# Mutating a nanobody at its interface with glutaredoxin

The target is a glutaredoxin from Gammaproteobacteria, one of a family of small thiol redox proteins. The binding site spans helix, strand and loop, mixing hydrophobic side chains with charged ones and exposed backbone.

Target sequence: MSQREETTAVFQVYSRAGCHLCEVLIEELLALARGRATVDVRDVDTRDDWRQEYGLRVPVVELEGRFLCQFELDRAAIAQALRGNAA

Starting nanobody (VHH) sequence: QVQLVESGGGLVQPGGSLRLSCAASGFTISSYHMTWVRQAPGKGPEWIAVILSSGMTSRTDSTKGRFTISRDNAKNTLYLQMTSLKPEDTALYYCAKHDSPDPEAEYRGPGTQVTVSS

Co-folded model of the target and the binder:
Amino acid sequence: MSQREETTAVFQVYSRAGCHLCEVLIEELLALARGRATVDVRDVDTRDDWRQEYGLRVPVVELEGRFLCQFELDRAAIAQALRGNAA
Amino acid sequence: QVQLVESGGGLVQPGGSLRLSCAASGFTISSYHMTWVRQAPGKGPEWIAVILSSGMTSRTDSTKGRFTISRDNAKNTLYLQMTSLKPEDTALYYCAKHDSPDPEAEYRGPGTQVTVSS
Repeated sequence: MSQREETTAVFQVYSRAGCHLCEVLIEELLALARGRATVDVRDVDTRDDWRQEYGLRVPVVELEGRFLCQFELDRAAIAQALRGNAA
Repeated sequence: QVQLVESGGGLVQPGGSLRLSCAASGFTISSYHMTWVRQAPGKGPEWIAVILSSGMTSRTDSTKGRFTISRDNAKNTLYLQMTSLKPEDTALYYCAKHDSPDPEAEYRGPGTQVTVSS
């Protein structure tokens, strides 16, 4: 394996406790990102700015602030982000 | 032109039930993710439930399973079935359309008032 995790993307997943769609999406993302990227899961109810921005549309996946998908995982968008970020 | 019109609210006693409707025009509801949101006086909006374009649903734990989202695609209408209503459920309830690839293309209706009072 020539690729290193220290140069990899950090996905942000805006999520909420007890959110089934959030749990499903995070599991899928972790599987796709294994060995290639880090997943930072953020509970929107712990900060007012996250609640205001994301609280009505969780889960939301961003890459360094860039929107990728919401409610359910867009596997093609994630795969594209992982390929582009490997450089 | 996208339009969402909610109805079915009103005054109800604690323990009662209501079914809210959200009639959509200008788009096909089964092509989008649709949510119910409520806002009590002086509080921020609270997400209640979502139905995905696929038909998969999710709902907030805060209502303890008392509210169920559904849709009737033939009538292009979204529903929220509410049971065991409590005074803390008093709020303006509105539906929202979410565009999965473009979050800026979201739209909400004006809402219908639900008041739970003895």

Numbering is sequential along each chain and follows no antibody scheme. All structures and effects described here come from computation rather than experiment.

At the start, binder H33, T35, V50, L52 and H98 surround target F71, while framework residues V37, P45 and W47 meet target L56. Binder L52, M56 and S58 cover target L21. Each mutant is made from the running best, initially this starting design.

## H98I + P103Y

Within the binder, H98I + P103Y greatly decreases predicted affinity. In CDR3, H98 rests against target F71 and P103 against target F67. The mutant cannot be placed reliably, so its contacts are unknown, and neither mutation can be blamed alone.

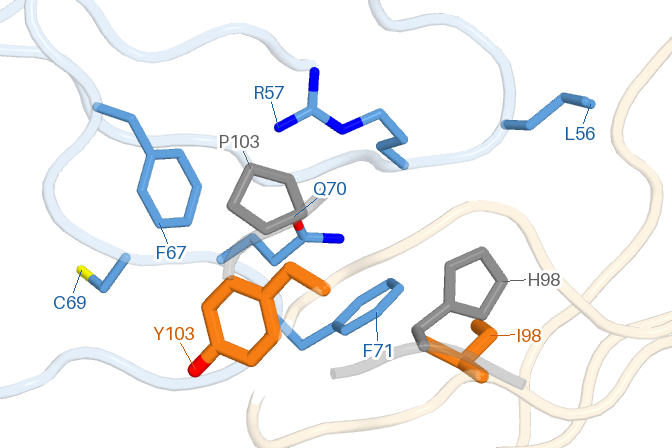
H98I and P103Y near target R57, F67 and F71, with old side chains gray, new ones orange and target residues blue. Only one of the repeated predictions is pictured each time, with dashes for its possible hydrogen bonds; only those that persist from model to model count as bonds in the text.

## S58L + D99L

Should S58L + D99L be adopted, the target is expected to be held far more weakly. Binder S58, in CDR2, touches target L21, and D99, in CDR3, has a backbone hydrogen bond to target Q70. Both polar side chains become hydrophobic, but no dependable complex emerges to show the consequences.

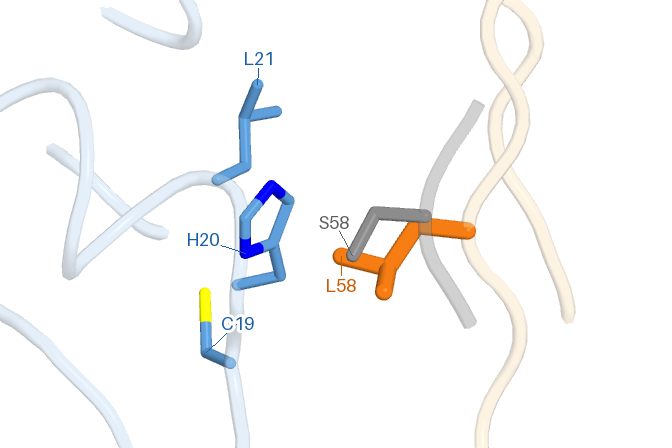
S58L beside target C19, H20 and L21.

## H98I + E106T

With H98I + E106T, the binder's modelled hold loosens sharply. The histidine beside target F71 is again replaced, this time along with a CDR3 glutamate that only grazes target R57 and Q70. H98I is a shared suspect, though it is not isolated and the new geometry is uncertain.

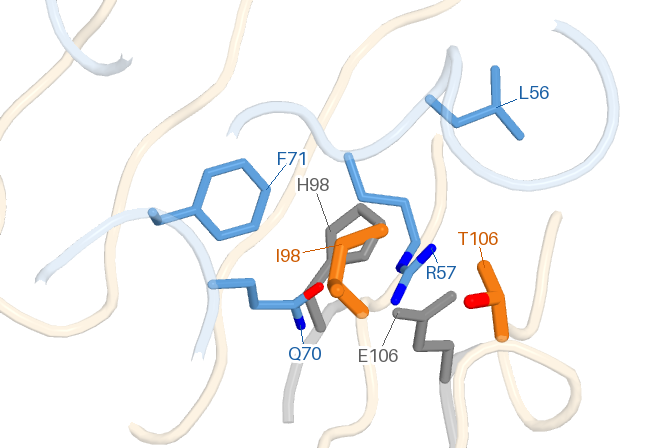
H98I and E106T with target L56, R57, Q70 and F71.

## T35R

T35R is flagged for a large predicted affinity loss. Binder T35, in CDR1, lies against target F71. A long, charged arginine may be hard to accommodate beside that ring, although there is no trustworthy pose to confirm this.

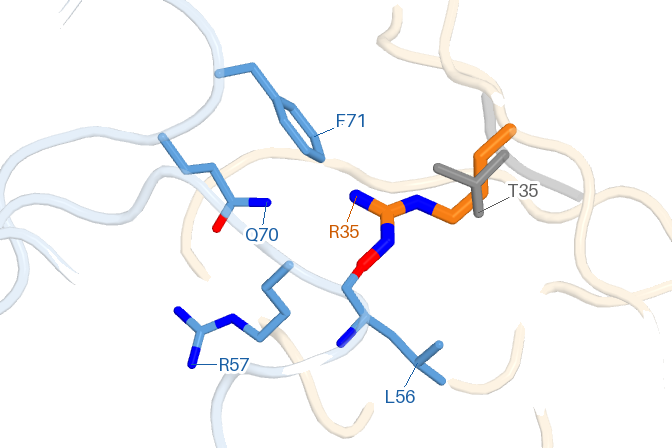
T35R with target L56, R57, Q70 and F71.

## S58N + D99S

Calculations indicate that S58N + D99S disfavors complex formation. The binder positions that met target L21 and Q70 stay polar this time, yet the mutant's placement is unresolved. Polarity alone seems insufficient at one or both.

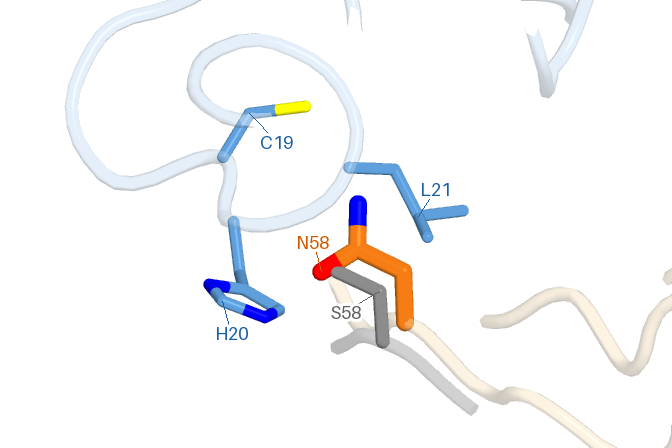
S58N beside target C19, H20 and L21.

## T35V

Relative to the running best, T35V is predicted to make a much poorer binder. Valine nearly matches the threonine beside target F71 in size, but has a methyl in place of its hydroxyl. Together with T35R, this suggests that both compactness and the hydroxyl matter, though the new contacts cannot be assigned.

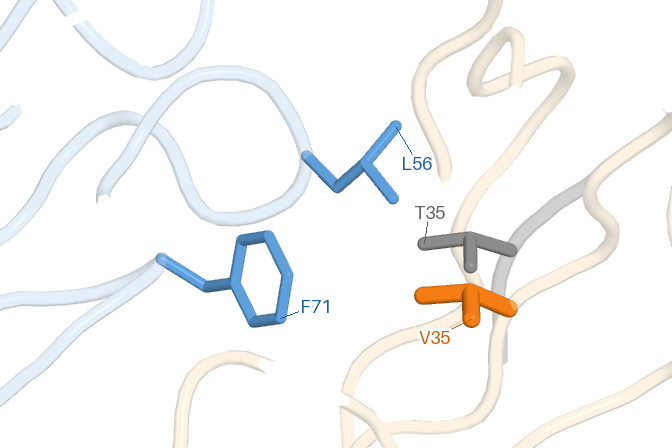
T35V with target L56 and F71.

## L52T + E106A

The L52T + E106A change increases the binder's predicted affinity, and this mutant becomes the running best. In CDR2, L52 lay against target L21 and F71. T52 keeps L21, gives up F71, and both touches and hydrogen-bonds to target E72. Binder A106 has no steady contact, where glutamate had only marginal ones.

Nearby, binder S54 gains a hydrogen bond to target E72, while binder V50 and M56 reach target L21 and V24 respectively. A smaller, polar residue may let CDR2 settle closer, but the credit belongs to the pair.

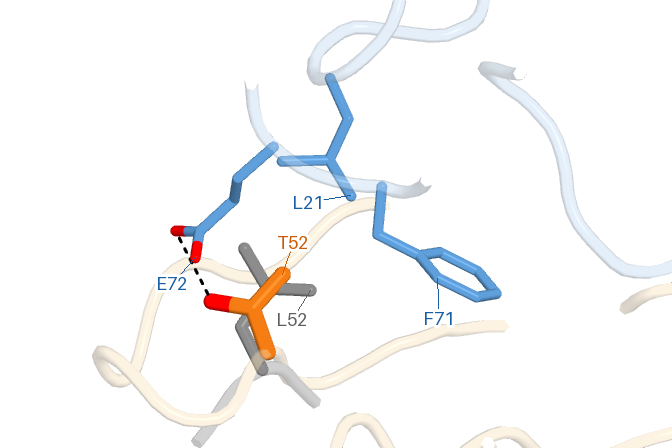
L52T with target L21, F71 and E72.

## H98L

Should H98L be adopted, a far weaker hold is predicted. The histidine against target F71 is now replaced alone, and the complex is no longer well defined. Leucine could in principle pack on phenylalanine, so histidine's flat shape or polar nitrogens probably supply something more.

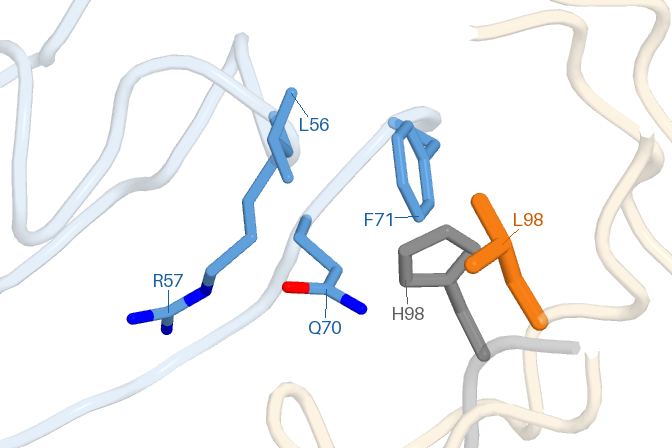
H98L with target L56, R57, Q70 and F71.

## H33V

With H33V, the computed grip on the target loosens greatly. In the running best, H33 of CDR1 touches both target F71 and E72. A short, nonpolar valine may be unable to span this aromatic and acidic pair, though its actual placement is uncertain.

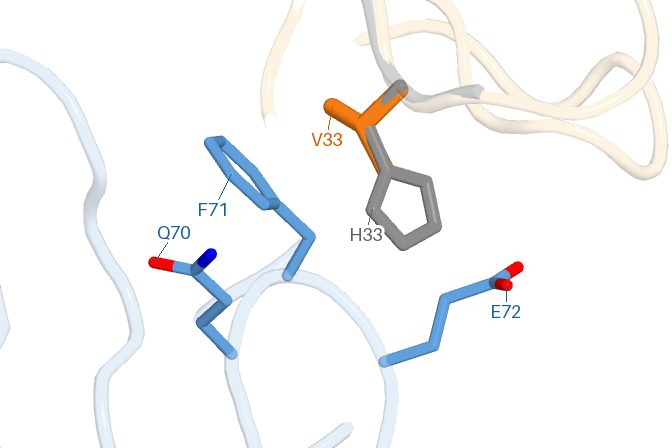
H33V laid onto the earlier design's pose, with target Q70, F71 and E72.

## S100Y

The prediction for S100Y flags a loss of affinity. Binder S100, in CDR3, only brushes target F67 and Q70. Tyrosine lies against target F67 and C69 and hydrogen-bonds to the L68 backbone, while binder H33 gains a bond to the target Q70 backbone. However, binder D99 loses its backbone bond to Q70. Added contacts may not repay disturbing an existing arrangement.

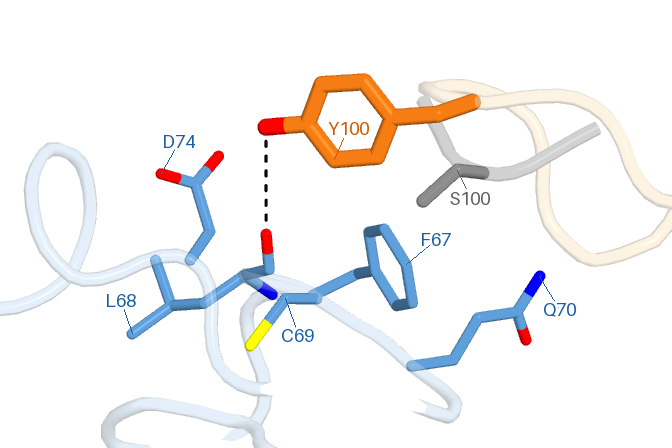
S100Y with target F67, L68, C69 and Q70.

## H33V + S58D

Calculations indicate that H33V + S58D strongly disfavors the complex. Binder H33 meets target F71 and E72, while S58 touches target L21 and hydrogen-bonds to the H20 backbone. No reliable arrangement is found for the mutant. Since H33V alone is very costly, this says little about aspartate.

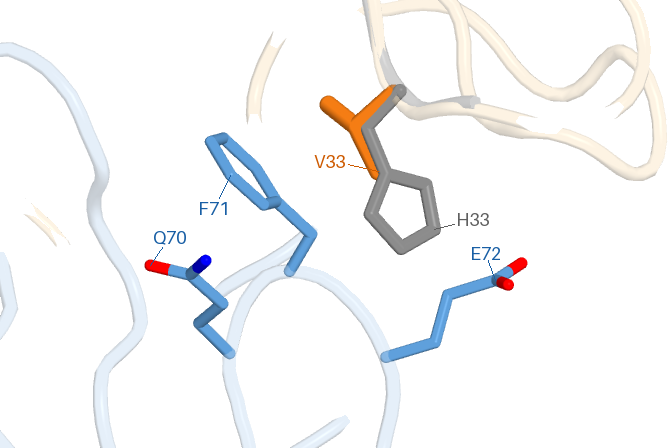
H33V overlaid on the earlier design's pose, near target Q70, F71 and E72.

## S100F

Relative to the running best, S100F gives a far poorer predicted binder. Like tyrosine, phenylalanine turns serine's slight contacts into packing on target F67 and C69, and binder D99 loses its bond to target Q70. Here no bond forms to target L68, and binder S58 also loses its bond to target H20, which may explain the steeper decline.

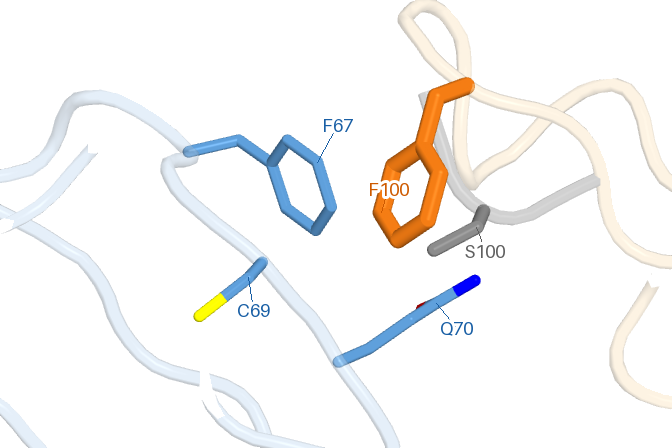
S100F with target F67, C69 and Q70.

## P101K

Within the binder, P101K greatly increases predicted affinity and is carried forward. The CDR3 proline scarcely reaches target F67, whereas lysine forms a salt bridge with target D74. Its long, positively charged side chain suits this acidic loop residue, and no established contact is sacrificed.

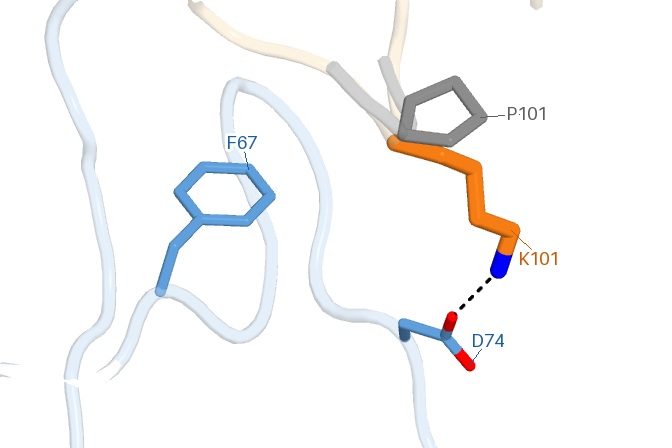
P101K with target F67 and D74.

## T52S

Should T52S be adopted, the target is expected to be held more tightly, so it joins the running best. Serine keeps threonine's packing and hydrogen bond with target E72 but leaves target L21. Binder M56 gains contacts with target H20 and E72, and binder S58 shifts its packing from target L21 to C19. Removing a methyl plausibly lets CDR2 fit better while preserving the hydroxyl.

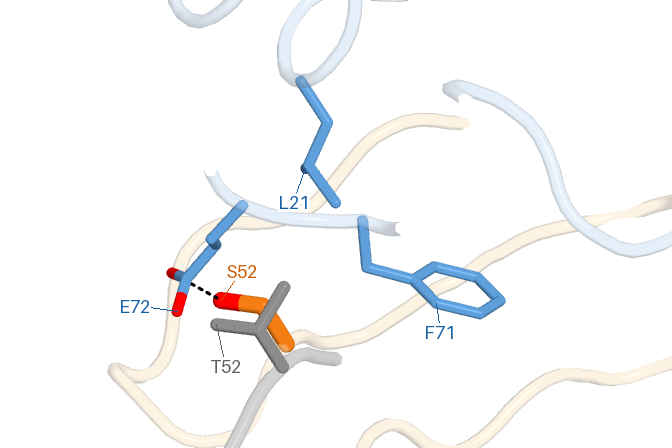
T52S with target L21, F71 and E72.

## S58H

With S58H, the modelled hold loosens markedly. Binder S58 now touches target C19 and hydrogen-bonds to the backbone of target H20 and L21. Histidine retains the C19 contact but neither bond, and binder M56 parts from target E72. The ring is probably too bulky to take the hydroxyl's place.

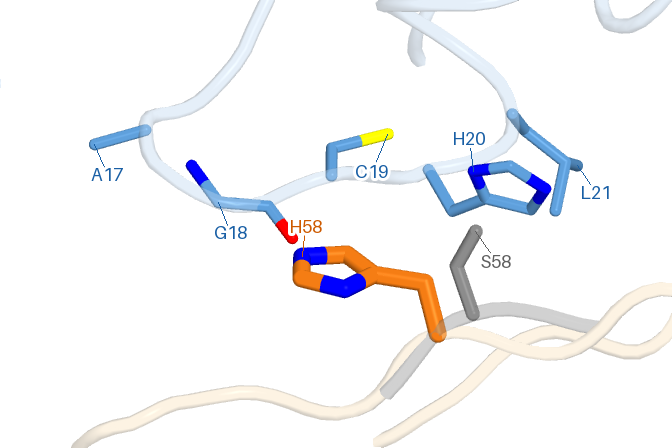
S58H with target G18, C19, H20 and L21.

## T57Y + H98F

T57Y + H98F is flagged for a large computed drop in affinity. Binder position 57, in CDR2, only skims target H20 and L21 with either side chain. F98 preserves the contact with target F71 and adds target R57, while binder S58 loses target C19. These modest differences do not explain so large a drop.

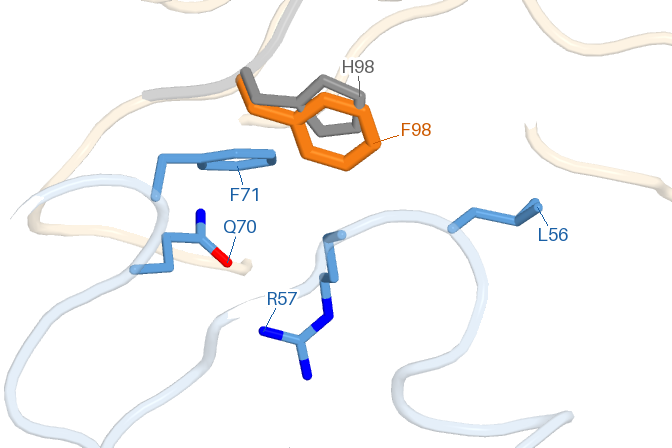
H98F with target L56, R57, Q70 and F71.

## S58D

Calculations indicate that S58D disfavors binding. Aspartate touches target C19 and H20 and keeps the H20 backbone bond, but lacks serine's bond to L21. Binder W47 and M56 also lose target R16 and E72 respectively. Retaining one of the two bonds may be why it costs less than histidine.

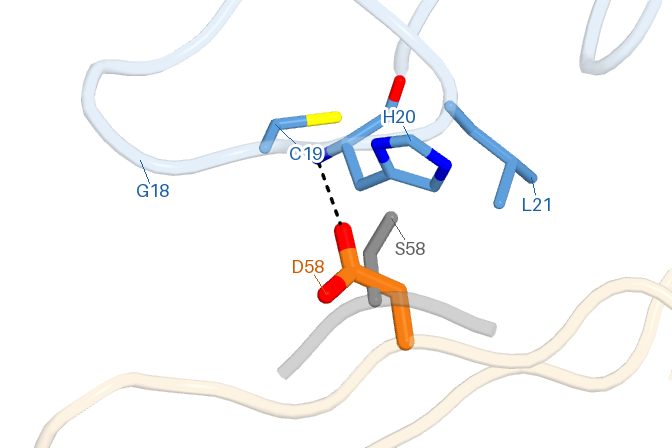
S58D with target G18, C19, H20 and L21.

## S31N

Relative to the running best, S31N makes a roughly equivalent binder in the predictions and is not kept. Neither serine nor asparagine at this CDR1 position steadily touches the target, consistent with the neutral result.

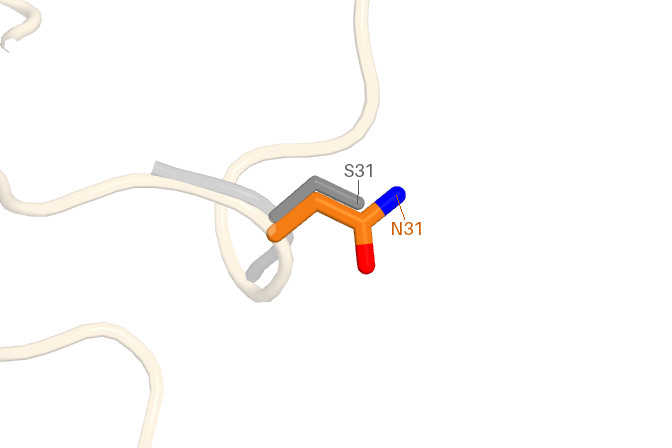
S31N, with no target residue close enough to be drawn.

## H98Y + K101M

The H98Y + K101M change greatly decreases predicted affinity. Y98 keeps target F71 and adds target R57, but uncharged M101 cannot form the salt bridge to target D74. Binder M56 loses target H20, and binder S58 trades its target C19 contact and L21 backbone bond for packing on L21. The missing salt bridge probably contributes, though the two mutations are not separated.

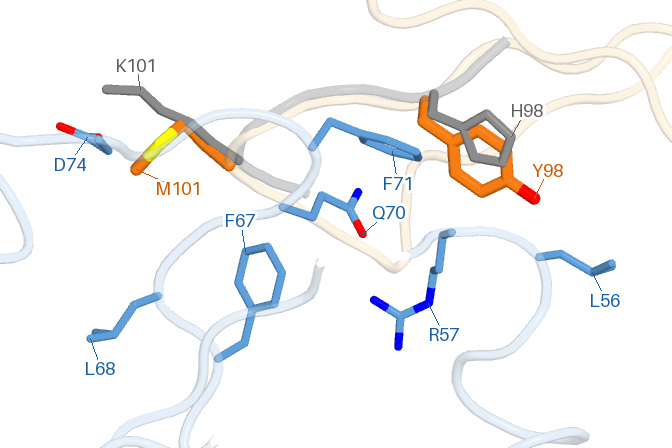
H98Y and K101M with target R57, F67, F71 and D74.

## The overall best design

The best design carries L52S + P101K + E106A, with position 52 reached by way of threonine. It is predicted to bind far better than the start, and its interface is modelled with confidence.

Final sequence: QVQLVESGGGLVQPGGSLRLSCAASGFTISSYHMTWVRQAPGKGPEWIAVISSSGMTSRTDSTKGRFTISRDNAKNTLYLQMTSLKPEDTALYYCAKHDSKDPEAAYRGPGTQVTVSS

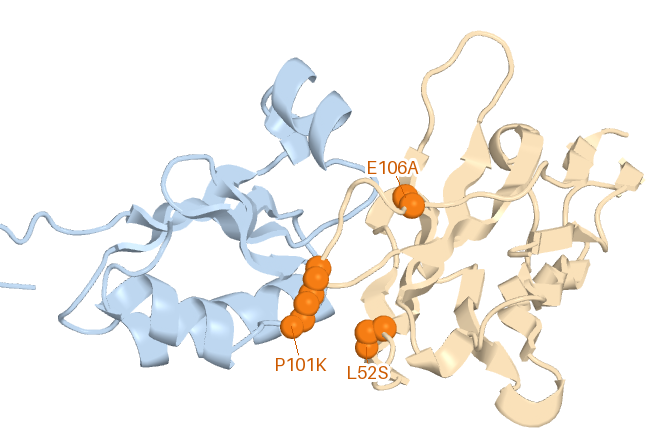
The whole final complex, with the target pale blue, the binder pale orange and side chains that differ from the start as orange spheres.

## What this target wants from a binder

The predictions favor covering three hydrophobic target residues: F71 with binder H33, T35, V50 and H98, L56 with framework V37, P45 and W47, and L21 with binder V50 and M56. Around F71, they favor keeping both histidines and the threonine, since a single aliphatic replacement at any of the three is very costly.

Around this core, they favor well-matched polar groups. Serines at binder positions 52 and 54 hydrogen-bond to target E72, serine at 58 engages the backbone of target H20 and L21, and lysine at 101 pairs with target D74. Binder D99 and S100 hold target Q70 through backbone bonds, with binder P103 against target F67. Alanine at 106 is retained, but its own contribution is unknown.

The predictions argue against arginine at binder position 35, larger side chains at 58 and aromatic rings at 100. More generally, they disfavor extra packing that comes at the expense of existing hydrogen bonds.